# An antibody Fv against a Paenibacillus carrier domain

The target is a carrier domain-containing protein from Paenibacillus, or possibly one domain of it. The binder is an antibody Fv, made of heavy-chain (HC) and light-chain (LC) variable domains.

Target sequence: MNKFELVQSIISKIMNVPVEKVTLESVKSDFEHWDSLNQLNLVMELEAIFNVSIPIDEIANIDSVESILHILNSIHN

Starting design: VH: QVQLVQSGAEVKKPGASVKVSCKAFGYTFTDSLIHWVRQAPGQGLEWVGWIYPQDDLTKYAQKFQGRVTMTRDTSISTAYMELSRLRSDDTAVYYCARRRVGVPYRPFDVWGQGTMVTVSS VL: DIQMTQSPSSVSASVGDRVTIACRASQDIKNNLNWYQQRPGKAPQLLIYAASNLQSGVPSRFSGSGSGTDFTLTINSLQPEDFATYYCQQYYDFPPTFGGGTKLEIK

This is the structural model for those sequences.
């Protein structure tokens, strides 16, 4: 699975939505269940799947699929 | 320096296809989207679609759905747009433009020089 | 789709003049408005993003303002290189859409 497909899967699971509802252009407000608890669950799952540590000041910046990809791209580059 | 360099002008007959290339320099090709925008002679800008090279994701304007295919070759940092079943109103300059992923407000910050596609019978 | 309406469609002005170009969105796009400059025979270039932020290398005589549905681009003290067509663009919502353009011509 590529980076987007992994992120798509994680959001689908955490937010309890069909995977096809998660697109590159999806934002936090598109998902009813994207609350503070699930923000933390999302970060933990991203860290586990991608084997990374996301800086605490970046966690607040996660508000969309693209913001997640931006953070993941910056860690690996 | 960040740069997008496009293939040369094309002249086509109605019903043919055209494939325009866009080669990226000076940045990590897979970390940004490539948008395609066209401009008919003397007219404004019309969005065609985008490709995200990292994951080979595409999205097309409804008007072009079924006639346009966007692809890429990450080994040579090149995006492609193919438009099929050409007609005279497809005559335009076709631009590629970079949009960095996750940058707010989604500006197209770097543009290719454009590729003139002329469709004439 | 969000419709972007530019006015005027063209304007004639002299070097040294101040020019204001308007762009209106068919719905609230907050500050998600970008401006592009296209010189004759050239590709568009990003001029302003997020309604008011100048792209790197853009002269300070350019400024943008507005939010919601009404936006303006202002050019103070026009220079010869500023005679071009200007396009606004939203990407608040899919699909991205452009205004019809404003052609700035030498008087």
């Amino acid at each position: 699975m590529n980076k987007f497909e992994l992120v798509q899967s994680i959001i689908s699971k955490i937010m309890n939505v069909p995977v096809e509802k998660v697109t590159l252009e999806s934002v936090k407000s598109d998902f009813e269940h994207w609350d503070s608890l699930n923000q933390l669950n999302l970060v933990m799952e991203l860290e586990a799947i991608f084997n990374v540590s996301i800086p605490i000041d970046e966690i607040a910046n996660i508000d969309s699929v693209e913001s997640i990809l931006h953070i993941l791209n910056s860690i690996h580059n | 320096q960040v740069q997008l360099v496009q293939s040369g002008a094309e002249v086509k007959k109605p019903g043919a296809s055209v494939k325009v290339s866009c080669k990226a320099f000076g940045y990590t090709f897979t970390d940004s989207l490539i948008h395609w925008v066209r401009q008919a002679p003397g007219q404004g800008l019309e969005w065609v679609g985008w490709i995200y090279p990292q994951d080979d994701l595409t999205k097309y304007a409804q008007k072009f759905q079924g006639r346009v295919t966007m692809t890429r070759d990450t080994s040579i940092s090149t995006a492609y747009m193919e438009l099929s079943r050409l007609r005279s109103d497809d005559t335009a300059v076709y631009y590629c433009a970079r949009r960095r992923v996750g940058v707010p407000y989604r500006p197209f910050d770097v543009w290719g020089q454009g590729t003139m596609v002329t469709v004439s019978s | 789709d969000i419709q972007m309406t530019q006015s005027p469609s063209s304007v004639s002005a002299s070097v040294g003049d101040r020019v204001t170009i308007a762009c209106r969105a068919s719905q609230d796009i907050k500050n998600n408005l970008n401006w592009y400059q296209q010189r004759p025979g050239k590709a568009p270039q990003l001029l302003i993003y997020a309604a008011s932020n100048l792209q790197s290398g853009v002269p300070s005589r350019f400024s943008g303002s507005g939010s919601g549905t009404d936006f303006t681009l202002t050019i103070n003290s026009l220079q010869p290189e500023d005679f071009a067509t200007y396009y606004c663009q939203q990407y608040y919502d899919f699909p991205p859409t452009f205004g019809g353009g404003t052609k700035l011509e030498i008087k």

All structures and binding outcomes here are computed predictions, not measurements. Numbering runs sequentially along each chain, without an antibody scheme. Binder residues carry HC or LC, and unprefixed residues belong to the target.

The starting design sits mainly on its heavy-chain loops. HC Leu33, HC Trp50 and HC Tyr52 gather around Leu24, with HC Tyr52 also reaching Leu69. HC Asp31 lies against Asn73 and hydrogen bonds to Asn77.

At the target's N-terminus, HC Gln54 touches Lys3 and HC Leu57 touches Phe4. HC Asp55 rests on Asn2 and Phe4, hydrogen bonding to Asn2 and the backbone of Lys3 and Phe4.

CDR-H3 converges on Glu66, through a salt bridge from HC Arg99, packing from HC Val101 and a backbone hydrogen bond from HC Gly102. Glu25 meets LC Phe94 and takes hydrogen bonds from HC Trp50 and LC Tyr91.

Each candidate is made from, and compared with, the parent: the best design so far.

## 1. HC Q54Y

The HC Q54Y candidate is predicted to associate with the target far less readily than the parent. The glutamine, in CDR-H2, lies against Lys3. With tyrosine the complex cannot be placed reliably, so there are no new contacts to read. A rigid ring may be too bulky here.

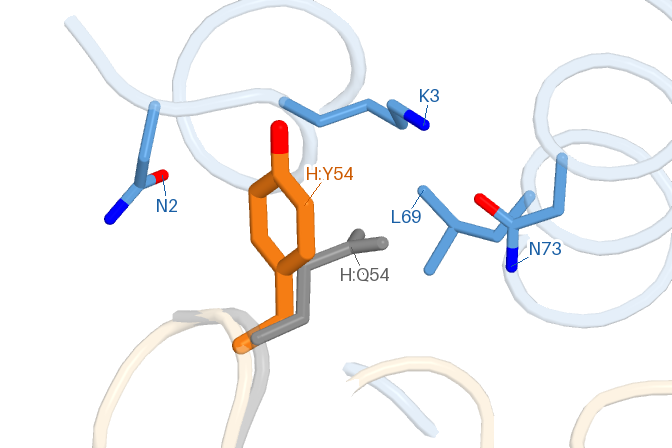
HC Q54Y near Asn2, Lys3, Leu69 and Asn73, with the old side chain gray, the new one orange and target residues blue. Throughout, dashed lines are the polar contacts of just the one model drawn; the text goes by what most predictions agree on, which may be fewer bonds.

## 2. HC G102K

HC G102K is a large setback for predicted binding. The glycine backbone hydrogen bonds to Glu66, whereas the lysine candidate has no dependable binding mode. Having no side chain probably lets the loop approach closely, which a complementary charge may not make up for.

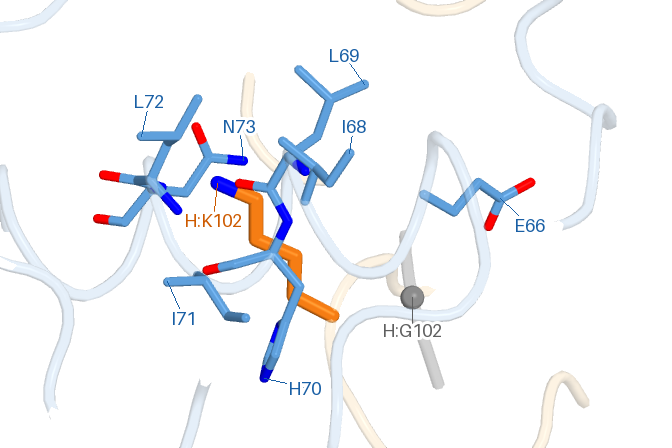
HC G102K overlaid on the parent's pose, near Glu66, Leu69 and His70.

## 3. HC R99N

Compared with the parent, HC R99N is predicted to reduce affinity sharply. The arginine forms a salt bridge with Glu66. Asparagine is shorter and neutral, so losing that pair is the likely cause, although the new arrangement is uncertain.

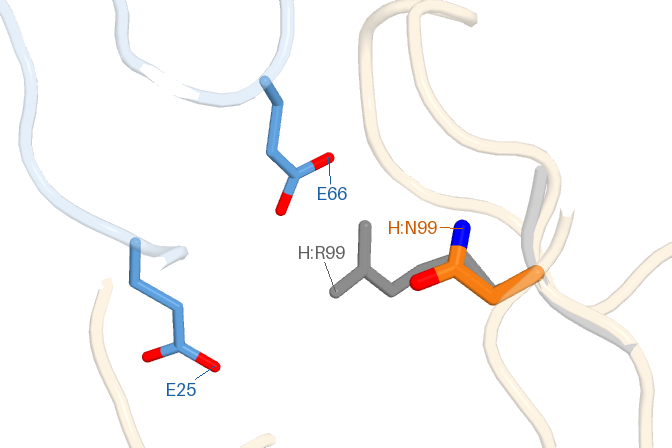
HC R99N overlaid on the parent's pose, with Glu25 and Glu66.

## 4. HC R106G

HC R106G is predicted to be highly detrimental to binding. This CDR-H3 arginine only grazes Glu25 and Glu66, and the candidate gives no trustworthy complex, so direct contacts do not explain the loss. The arginine may offset the nearby negative charge or support the loop's shape.

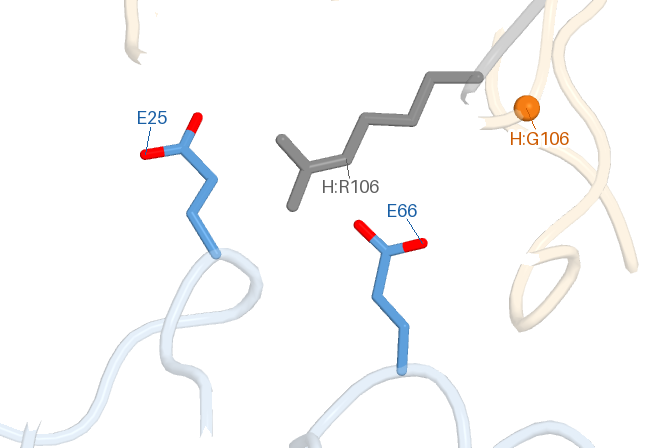
HC R106G with Glu25 and Glu66.

## 5. HC V101E

The binder bearing HC V101E is expected to stick far worse than the parent. Valine rests against Glu66. The glutamate's position is unresolved, but two neighbouring carboxylates would plausibly repel each other.

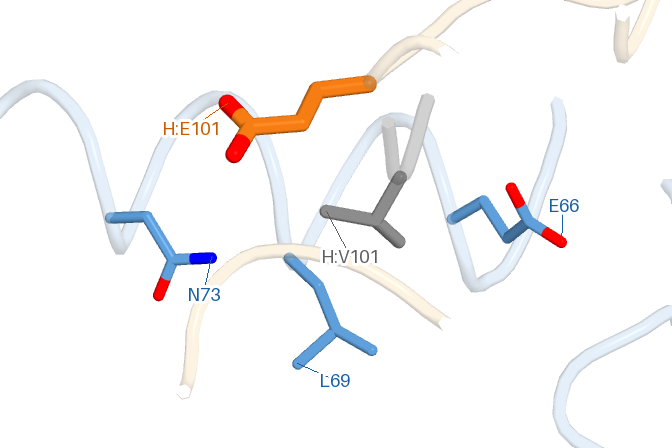
HC V101E overlaid on the parent's pose, with Glu66, Leu69 and Asn73.

## 6. HC V101K

HC V101K also comes out far worse in predicted binding, again with no reliable complex. Since both charges fare badly, repulsion from Glu66 cannot be the whole explanation. The position more likely needs compact, nonpolar packing.

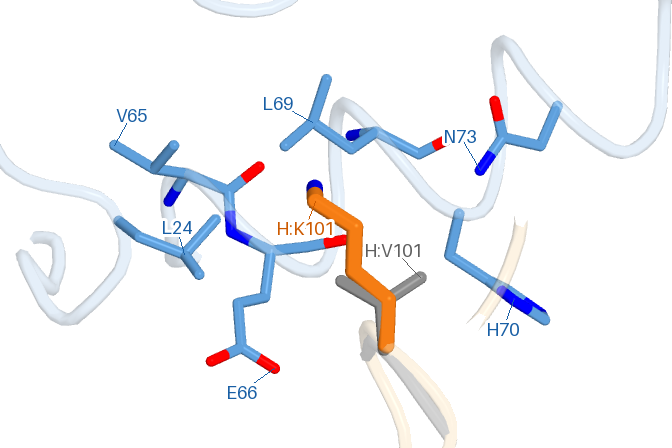
HC V101K overlaid on the parent's pose, near Leu24, Glu66, Leu69 and His70.

## 7. HC Q54Y+G102N

With HC Q54Y+G102N, the binder is predicted to associate far less readily. The original residues contact Lys3 and Glu66, respectively, and their replacements cannot be located with confidence. HC Q54Y is already damaging alone, so the asparagine's own effect remains unknown.

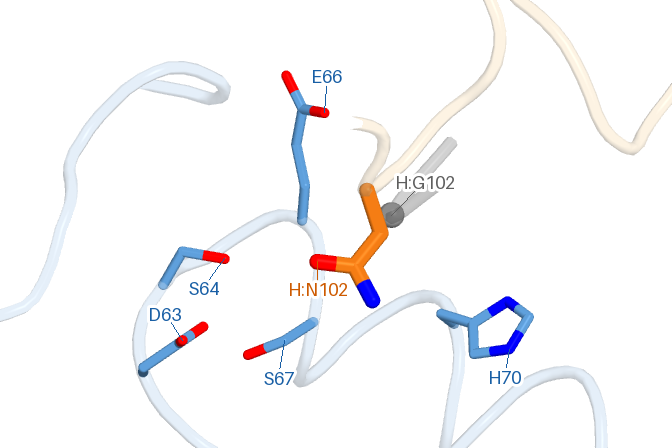
The HC G102N mutation near Ser64, Glu66, Ser67 and His70.

## 8. HC D55T

HC D55T improves predicted binding, and this candidate replaces the starting design as the parent. Threonine keeps the packing against Phe4 but gives up the aspartate's hydrogen bonds. HC Gln54 takes over that role: it stops packing against Lys3, hydrogen bonds to the backbone of Lys3 and Phe4, and rests on Asn2, bonding to it through its own backbone.

Elsewhere, HC Asp31 gains a salt bridge with Lys3 and a backbone hydrogen bond to Asn73, and HC Tyr52 reaches Phe4. Glu25 loses its hydrogen bonds from HC Trp50 and LC Tyr91. A small neutral residue probably suits the phenyl ring better than a carboxylate does, though the benefit may lie in the wider rearrangement.

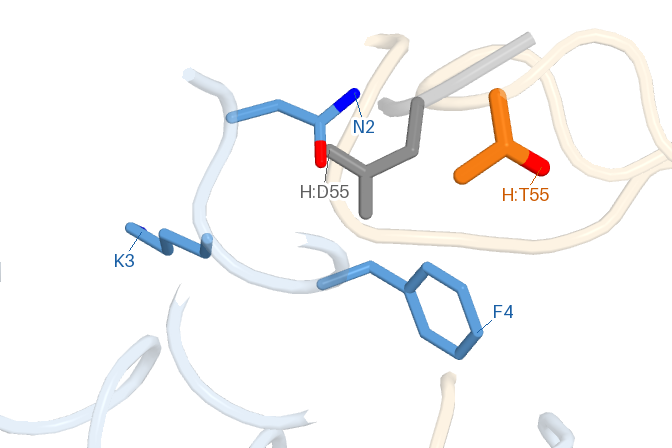
HC D55T with Asn2, Lys3 and Phe4.

## 9. HC L33W

HC L33W is predicted to lower affinity greatly. The leucine, in CDR-H1, makes a hydrophobic contact with Leu24, while tryptophan yields no convincing docked structure. Its double ring may not fit where HC Trp50 and HC Tyr52 already surround Leu24.

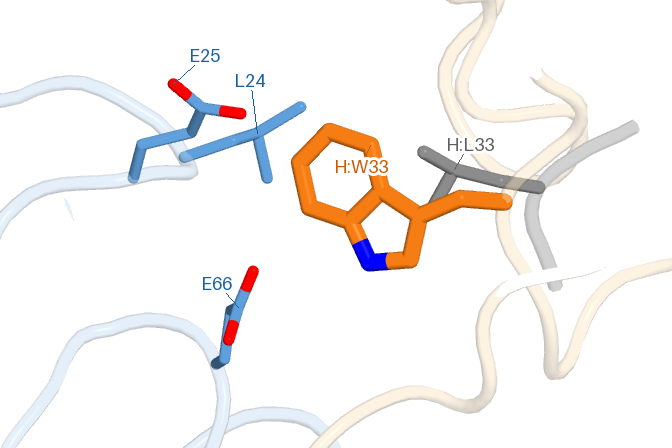
HC L33W with Leu24, Glu25 and Glu66.

## 10. HC V101L

HC V101L is predicted to be detrimental to binding. In this parent, valine touches Glu66 and Leu69, and its backbone hydrogen bonds to His70. Leucine touches all three but loses that bond.

HC Asp31 also loses its bonds to Lys3 and Asn73, and HC Tyr52 leaves Phe4. New hydrogen bonds from HC Trp50 to Glu25 and HC Gln54 to Asn73 apparently do not compensate. Moving the side-chain branch one carbon outward may change how the loop seats.

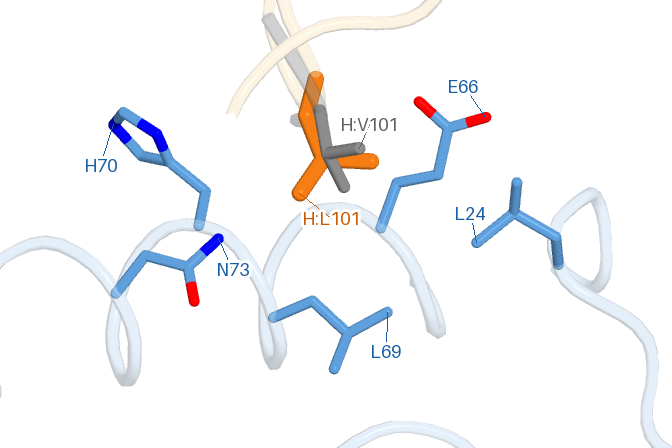
HC V101L near Glu66, Leu69 and His70.

## 11. HC Q54R

The binder carrying HC Q54R is expected to hold the target far more weakly than the parent. Glutamine now hydrogen bonds along Asn2, Lys3 and Phe4, and the arginine candidate has no well-defined placement. Like tyrosine, arginine may be too large, and its charge could also repel Lys3.

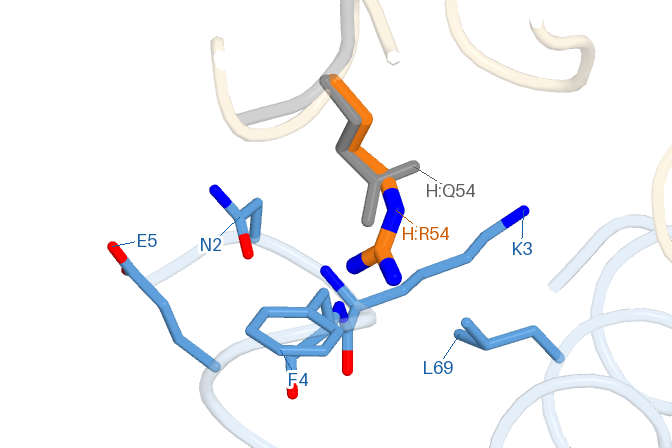
HC Q54R overlaid on the parent's pose, near Asn2, Lys3 and Phe4.

## 12. HC L57I

HC L57I is about equivalent in predicted binding, so the parent stays. Leucine lies against Phe4, whereas isoleucine only brushes it. That contact seems to contribute little.

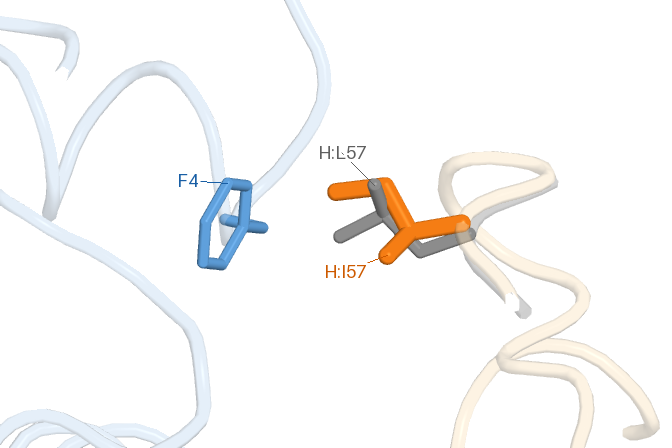
HC L57I with Phe4.

## 13. HC L57Q+V101I

The HC L57Q+V101I candidate is predicted to associate more readily and becomes the parent. Glutamine trades the leucine's packing against Phe4 for glancing contact with Phe4 and Leu24. Isoleucine keeps the valine's contacts with Glu66 and Leu69 and the backbone bond to His70. HC Lys59 gains a salt bridge with Glu25.

Isoleucine, unlike leucine, shares valine's branching at the beta carbon, which may preserve the loop's fit. Neither mutation is tested alone, however, so the credit belongs to the pair.

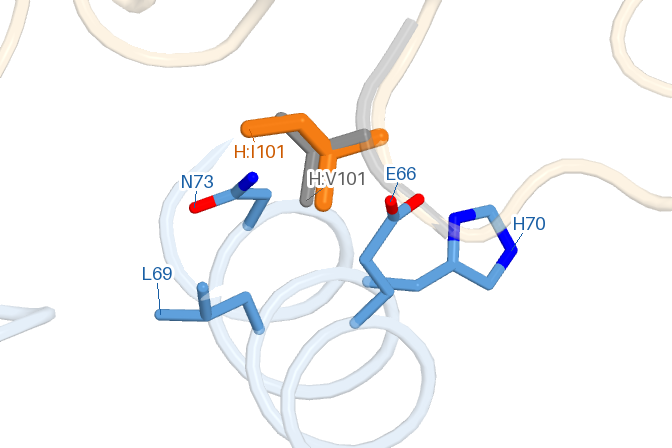
The HC V101I mutation with Glu66, Leu69, His70 and Asn73.

## 14. HC K59N+G102K

HC K59N+G102K is a major setback for predicted binding and leaves the complex poorly defined. It removes the charge paired with Glu25 and replaces the glycine bonded to Glu66. HC G102K alone is very harmful in the starting design, so this result cannot tell us what the salt bridge is worth.

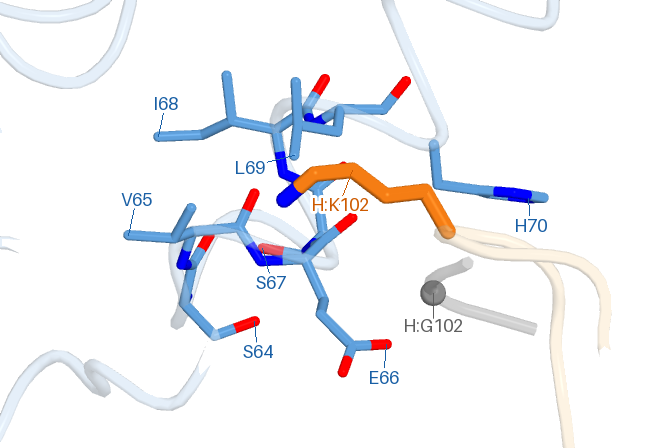
The HC G102K mutation overlaid on the parent's pose, near Glu66, Ser67 and His70.

## 15. HC L33Y

HC L33Y is predicted to enhance affinity and is carried forward. Tyrosine retains the contact with Leu24 and adds both packing and a hydrogen bond to Glu66. HC Gln57 settles onto Leu24, while HC Asp31 loses its backbone bond to Asn73 and HC Tyr52 leaves Phe4.

A single ring tipped with a hydroxyl seems to suit this boundary between hydrophobic and acidic surface, without tryptophan's width.

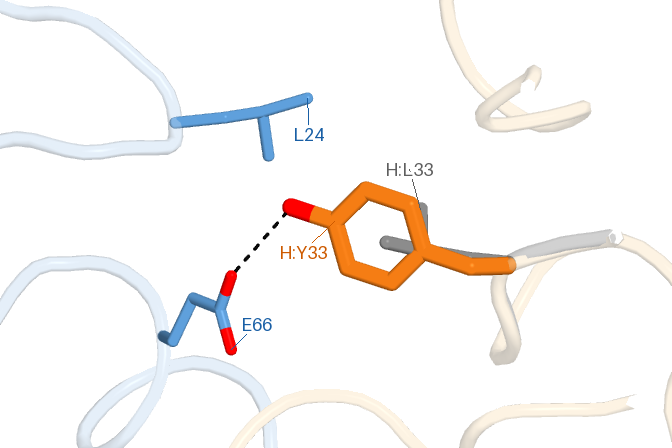
HC L33Y with Leu24 and Glu66.

## 16. HC Y33A

HC Y33A is predicted to be strongly detrimental to binding. Alanine makes no lasting target contact, the binder shifts, and HC Gln57 comes away from Leu24. A methyl group is presumably too short to span Leu24 and Glu66 as tyrosine does.

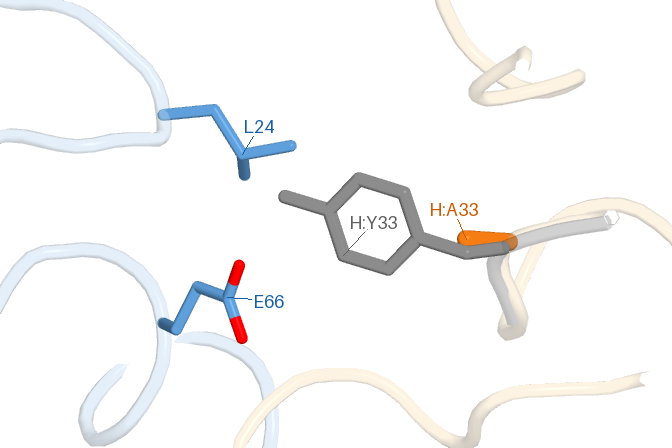
HC Y33A with Leu24 and Glu66.

## The final design and what the target wants

The best design is candidate 15, carrying HC L33Y+D55T+L57Q+V101I. Its interface is confidently modelled, and its predicted binding is far better than that of the starting design.

Final design: VH: QVQLVQSGAEVKKPGASVKVSCKAFGYTFTDSYIHWVRQAPGQGLEWVGWIYPQTDQTKYAQKFQGRVTMTRDTSISTAYMELSRLRSDDTAVYYCARRRIGVPYRPFDVWGQGTMVTVSS VL: DIQMTQSPSSVSASVGDRVTIACRASQDIKNNLNWYQQRPGKAPQLLIYAASNLQSGVPSRFSGSGSGTDFTLTINSLQPEDFATYYCQQYYDFPPTFGGGTKLEIK

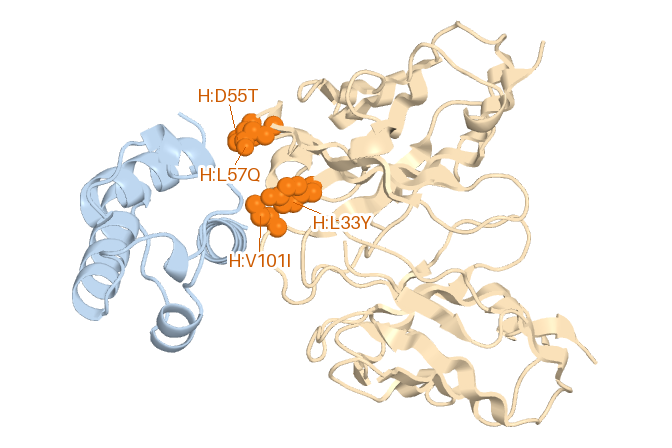
The whole final complex, with the target pale blue, the binder pale orange and side chains that differ from the start as orange spheres.

Around Glu66, the predictions favor a salt bridge from HC Arg99, a backbone hydrogen bond from HC Gly102 and keeping HC Arg106 nearby. HC position 101 prefers a nonpolar, beta-branched side chain against Glu66 and Leu69. Around Leu24 they favor aromatic packing, with HC Tyr33 joining HC Trp50 and HC Tyr52 while also bonding to Glu66.

At the target's N-terminus, they favor modest, neutral side chains: HC Gln54 for hydrogen bonds and HC Thr55 against Phe4. HC position 57 appears more tolerant. Salt bridges from HC Asp31 to Lys3 and HC Lys59 to Glu25 complete the modelled interface, though neither is tested in isolation.

On the heavy chain, the predictions argue against tryptophan or alanine at 33, tyrosine or arginine at 54, a charge or leucine at 101, lysine at 102, and giving up the arginine at 99 or 106.